Interviewer: How does a nanobody grip a helix crowded with acidic side chains, with a small greasy patch beside it? That is the problem posed by the prophage CP4-57 regulatory protein AlpA from Paenibacillus.

The target: MKFSITKCTELAHEARGEVGECILSLIDEIRILREQVAASPSYPKLVGSAEVSEILGIDRRNMHHKRKTKGFPDPVLVIKSGPLWIEDAIIEFRDESDDRRRKDEDK

The starting nanobody: EVQLVESGGGLVQTGDSLRLSCAASGSPIRYFALAWFRQAPGKQRELVARVTARENTKYADFAKVRFTISRDTAKQTVYLQMSSLRPEDTAVYYCAVRISDEYYWGQGTQVTVSS

Here is the predicted structure of the unmutated complex.
Amino acid sequence: MKFSITKCTELAHEARGEVGECILSLIDEIRILREQVAASPSYPKLVGSAEVSEILGIDRRNMHHKRKTKGFPDPVLVIKSGPLWIEDAIIEFRDESDDRRRKDEDK
Amino acid sequence: EVQLVESGGGLVQTGDSLRLSCAASGSPIRYFALAWFRQAPGKQRELVARVTARENTKYADFAKVRFTISRDTAKQTVYLQMSSLRPEDTAVYYCAVRISDEYYWGQGTQVTVSS
Repeated sequence: MKFSITKCTELAHEARGEVGECILSLIDEIRILREQVAASPSYPKLVGSAEVSEILGIDRRNMHHKRKTKGFPDPVLVIKSGPLWIEDAIIEFRDESDDRRRKDEDK
Repeated sequence: EVQLVESGGGLVQTGDSLRLSCAASGSPIRYFALAWFRQAPGKQRELVARVTARENTKYADFAKVRFTISRDTAKQTVYLQMSSLRPEDTAVYYCAVRISDEYYWGQGTQVTVSS
């Protein structure tokens, strides 16, 4: 049975008594929690190898070599389609590399 | 959805120290780079300091010796410790979080350094 607020509300009224009241209270709690989730900040954006290569400005085929670079972020999750990284960690790795290059040039 | 509220600004004299605080809500700040920017009258907003999720810091040249950025992710707070303040440091100071290469700003806190 697919969850439906409307259908469950109807069933709660048919049940009546304490069971009906309990079901209605649970429905209200679910509504409140859904509103809280919708208002909650999202988890950090995750990206795969294709997006990582775009952020770093490299050819996707060079990702295996690039991942071995000192300081390269670890994936936070590995799924069937591959590893996933926090996007902002990759952005900071890019910026740290730019800073090191700029500092060397100033010598 | 992220909200940043700066505090700790005020009027101080040349040579004084001042600590700015920024309370973050709405998102866990531990995932993101956090920064302080400032904007003096008639000038463009400029980076003062940034700290990454891995605690790496970057400072503008004027700030490298005199200012320290820090954070307490458990308290959802980022700080800017300023010492040896000069009239040139007079500006509105903004707390910022960088999410997906875009900065999100607080309302700012005024710092005024008198001679």

Designer: The target offers E87, D88, E92, D95, E96 and D99 as charged partners, and P44 and I86 for packing. Every structure and outcome here is a prediction, with no measurement behind it. Nanobody numbering is sequential, and all changes are on the binder.

Interviewer: Were the binder to carry A33->L + S100->K + D101->W, how would it fare against the starting baseline?

Designer: Likely far worse. In CDR3, S100 hydrogen-bonds to the target's E87 and D88, while D101 pairs with its R94. Tryptophan cannot keep that salt bridge, and leucine may crowd the target's E92. The mutant has no reliable pose, so these explanations are inferences.

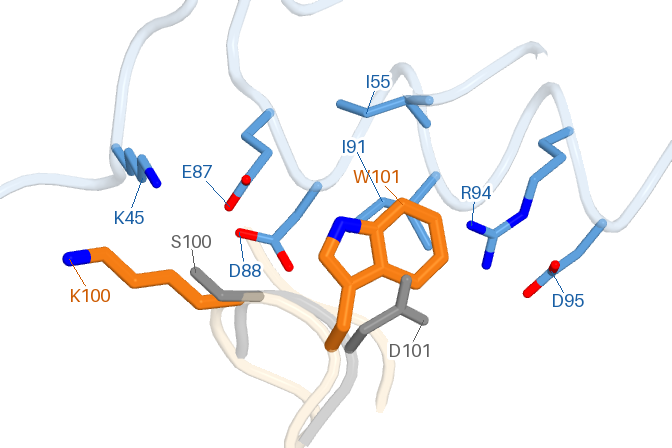
D101->W and S100->K overlaid on the baseline pose near target E87, D88 and R94, with old side chains gray, new ones orange and target residues blue. Here and below, any dashes link polar atoms that lie close in one sampled model; the discussion ignores those that don't recur across predictions.

Interviewer: What is the expected affinity change for R54->K + N56->D + K58->H?

Designer: A large decrease. In CDR2, R54 reaches both the target's G71 backbone and its E96, which lysine may struggle to do. Aspartate also puts negative charge where N56 hydrogen-bonds to that glutamate.

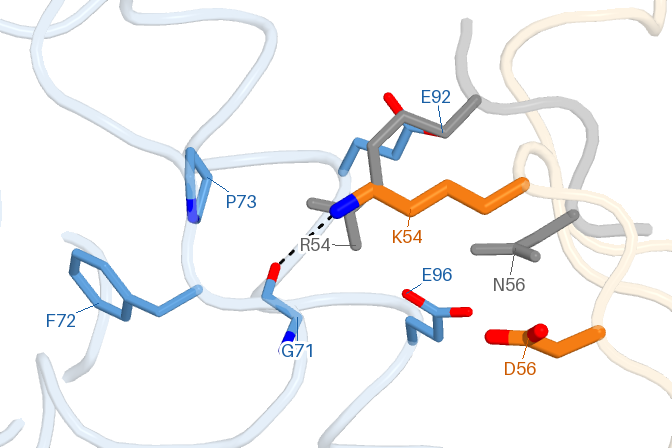
R54->K and N56->D near target G71 and E96.

Interviewer: Does S27->A + P28->D + T52->V leave the target bound more firmly?

Designer: No, much less firmly, by prediction. S27 and P28 in CDR1 only graze the target. T52 rests against its E92, where losing a hydroxyl could matter, but no convincing pose emerges to confirm that.

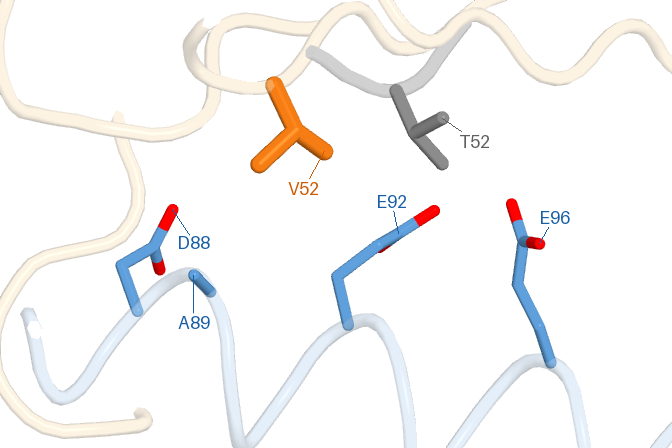
T52->V beside target E92.

Interviewer: How would S27->Q + R54->Y + S100->H fare?

Designer: Likely worse than the baseline. Tyrosine lacks the charge that pairs R54 with the target's E96, and histidine may be too bulky for serine's place beside its E87.

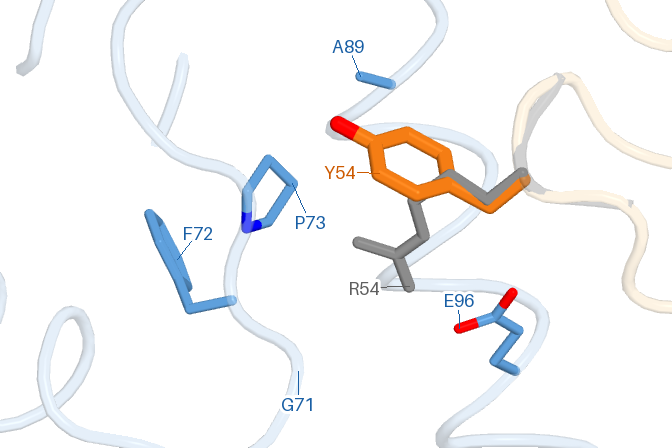
R54->Y overlaid near target G71 and E96.

Interviewer: What should G26->R + R54->M + K58->N do to affinity?

Designer: A decrease is expected. G26 has no lasting contact, and K58 sits near the target's like-charged R102. Any relief there is perhaps outweighed by methionine's inability to make R54's polar bonds.

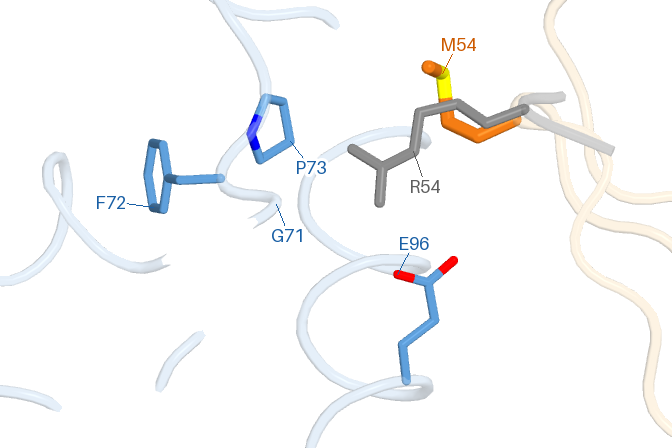
R54->M overlaid near target G71 and E96.

Interviewer: I'm curious whether P28->R + N56->A + R98->Y tightens the hold.

Designer: No, the predicted hold is far weaker. The binder gives up the side chains that hydrogen-bond to the target's E96 and form a salt bridge with its D95, plausibly loosening two links to the acidic helix at once.

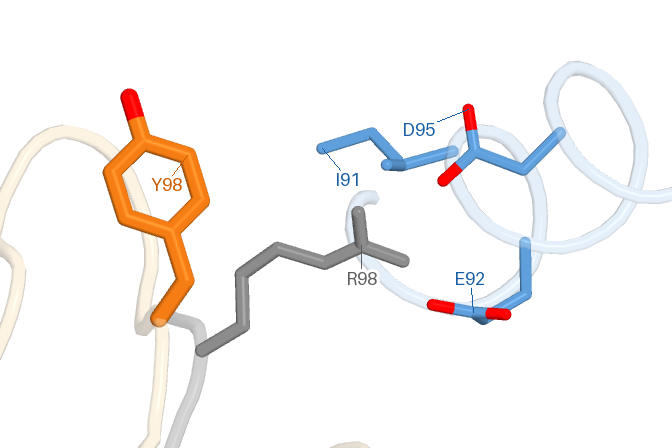
R98->Y overlaid near target D95.

Interviewer: Suppose the binder carried S27->D + Y31->A + D101->S?

Designer: It would likely do far worse. Y31 in CDR1 lies against the target's P44 and I86, a surface alanine is too small to cover. Serine also drops the charge facing the target's R94.

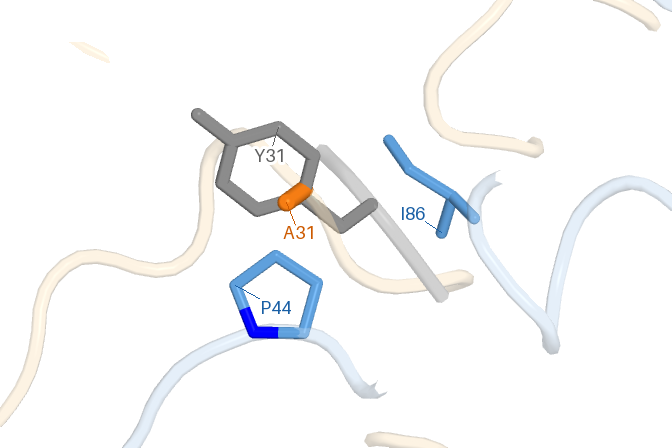
Y31->A beside target P44 and I86.

Interviewer: What is the affinity forecast for P28->I + A33->V + S100->G?

Designer: A steep drop. Glycine removes the hydroxyl that bonds to the target's E87 and may make CDR3 floppier. P28 and A33 only brush the target, and their share of the loss is unknown.

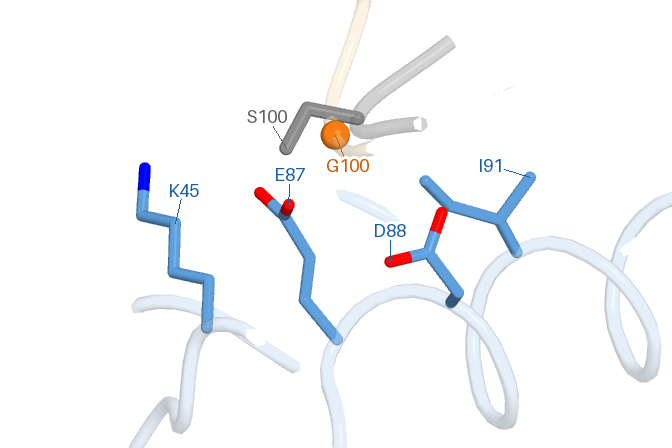
S100->G overlaid near target E87 and D88.

Interviewer: Is the target held more firmly with G26->I + R54->Y?

Designer: No, less firmly in the prediction. Losing the salt bridge to the target's E96 is again a suspect, though replacing a flexible glycine could also strain CDR1.

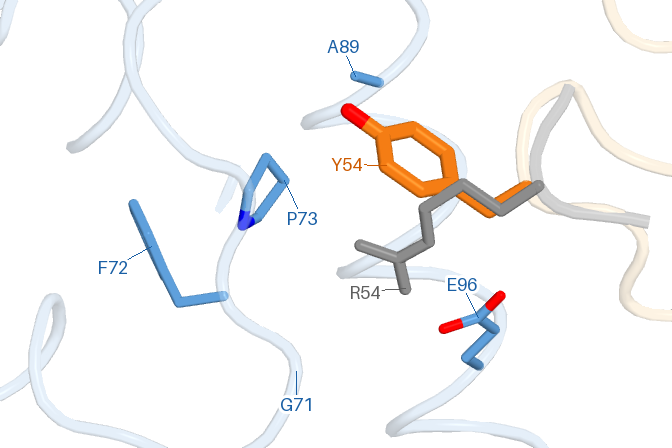
R54->Y overlaid near target G71, P73 and E96.

Interviewer: How would Y31->I + K58->F + D101->K compare with the baseline?

Designer: Likely far worse. Lysine at 101 would face the target's R94, turning attraction into repulsion. Isoleucine stays greasy but lacks the flat ring that covers the target's P44 and I86.

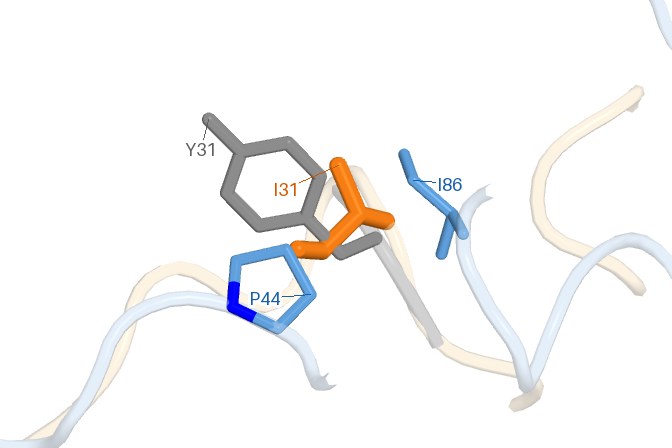
Y31->I overlaid near target P44 and I86.

Interviewer: And the expected affinity change for Y31->F + R54->Y?

Designer: A large decrease. Both earlier R54->Y mutants fall less, hinting that Y31's hydroxyl matters. Their other changes differ, however, and Y31's packing contacts don't explain such a role.

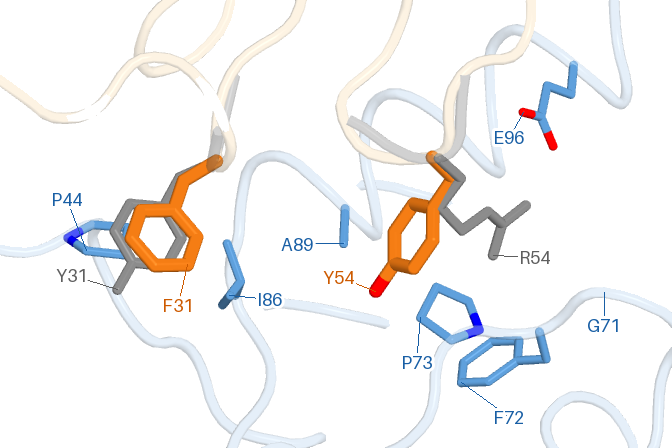
Y31->F and R54->Y overlaid near target P44, I86, G71 and E96.

Interviewer: Would Y31->E + F32->Y + S100->A give a firmer grip?

Designer: No, a much weaker one is predicted. Y31 and F32 both press on the target's P44, and glutamate probably suits that nonpolar surface poorly. Alanine also forfeits the side-chain bond to the target's E87.

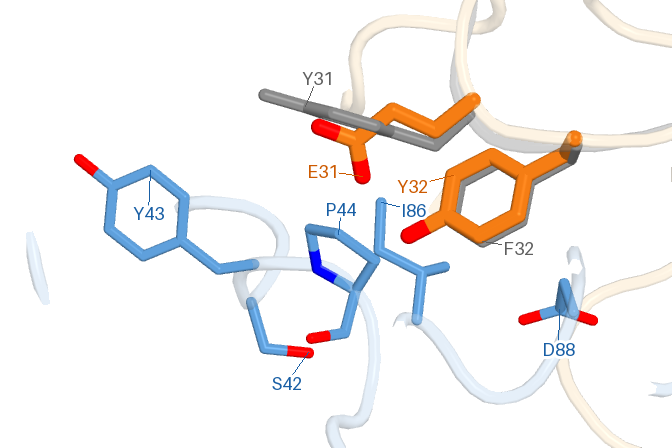
Y31->E and F32->Y overlaid near target P44, I86 and D88.

Interviewer: Were the binder to carry G26->D + I99->V, how would it do?

Designer: Likely worse, with no dependable pose, like every mutant so far. G26 makes no steady contact and I99 just skims the target's D88, so the contacts leave this unexplained.

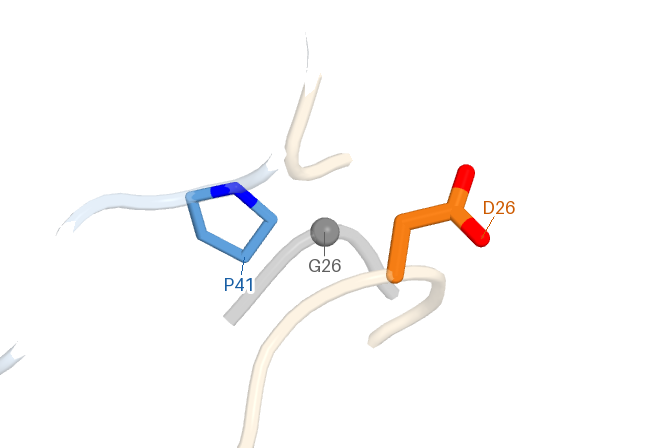
G26->D overlaid near target P41.

Interviewer: What affinity change is expected from R54->F + R98->M + D101->L?

Designer: A decrease, so the starting design remains the baseline. Nonpolar side chains replace the partners of the target's E96, D95 and R94. That presumably hurts, although it doesn't explain why milder-looking mutants fall further.

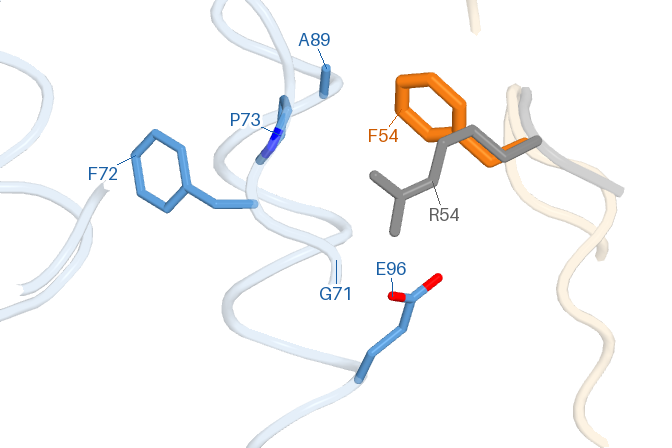
R54->F overlaid near target G71 and E96.

Interviewer: I'd like to know whether P28->L + A53->S holds the target more firmly.

Designer: Yes, far more firmly by prediction, and this becomes the baseline. Where proline only grazes the target's P41, leucine nestles against its S42, Y43 and P44. In CDR2, A53 has no steady contact, whereas serine hydrogen-bonds to the target's E92, with a backbone bond as well. Added packing and added polar bonds could both contribute, and neither change is seen alone.

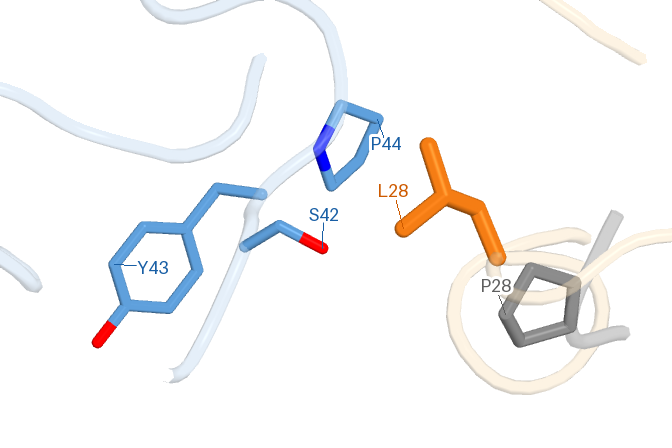
P28->L beside target S42, Y43 and P44, with the old binder overlaid on the new pose.

Interviewer: From that baseline, how would T52->S + E55->G + N56->Y fare?

Designer: Likely better, and all three are kept. Tyrosine trades asparagine's hydrogen bond to the target's E96 for packing along E96 and D99, plus a hydrogen bond to D99. S52 rests on the target's E92 as threonine does, and the binder's A33 gains a backbone bond to it. Position 55 has no steady contact either way, though shedding an acid may help near this acidic surface. The credit belongs to the group.

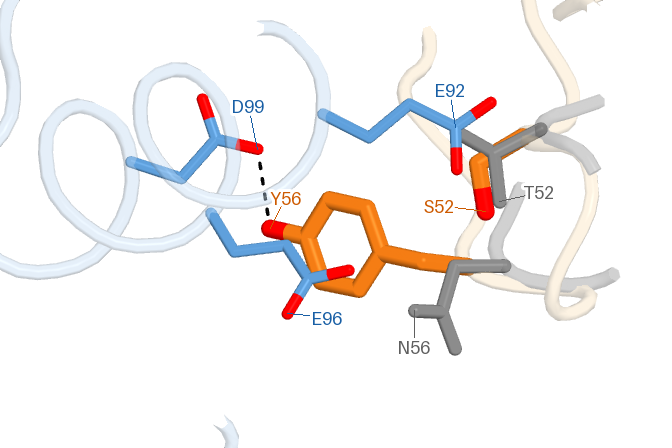
N56->Y and T52->S near target E92, E96 and D99.

Interviewer: Which design comes out best overall?

Designer: That last mutant, carrying P28->L + T52->S + A53->S + E55->G + N56->Y. It is predicted to bind far better than the start, with moderate confidence in the interface.

Its sequence: EVQLVESGGGLVQTGDSLRLSCAASGSLIRYFALAWFRQAPGKQRELVARVSSRGYTKYADFAKVRFTISRDTAKQTVYLQMSSLRPEDTAVYYCAVRISDEYYWGQGTQVTVSS

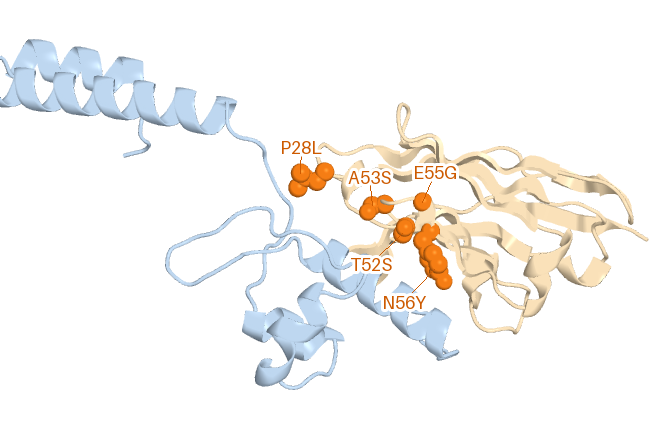
The final complex, target pale blue and binder pale orange, with changed side chains as orange spheres.

Interviewer: So what does this target want from a binder?

Designer: The predictions favor nonpolar cover for the target's P44 region, supplied by the binder's L28, Y31 and F32. Along the acidic helix, they favor small hydroxyl side chains at binder positions 52, 53 and 100, and a tyrosine at 56 that both packs and hydrogen-bonds.

They also favor matched charges. In the final model, the binder's R50 and R98 pair with the target's D95, binder R54 with target E96, binder K58 with target D99, and binder D101 with target R94.

They disfavor removing those charges, placing an acid beside the target's E96, or replacing the binder's Y31, S100 or even G26. Because changes always come in groups, each single-position preference remains an inference.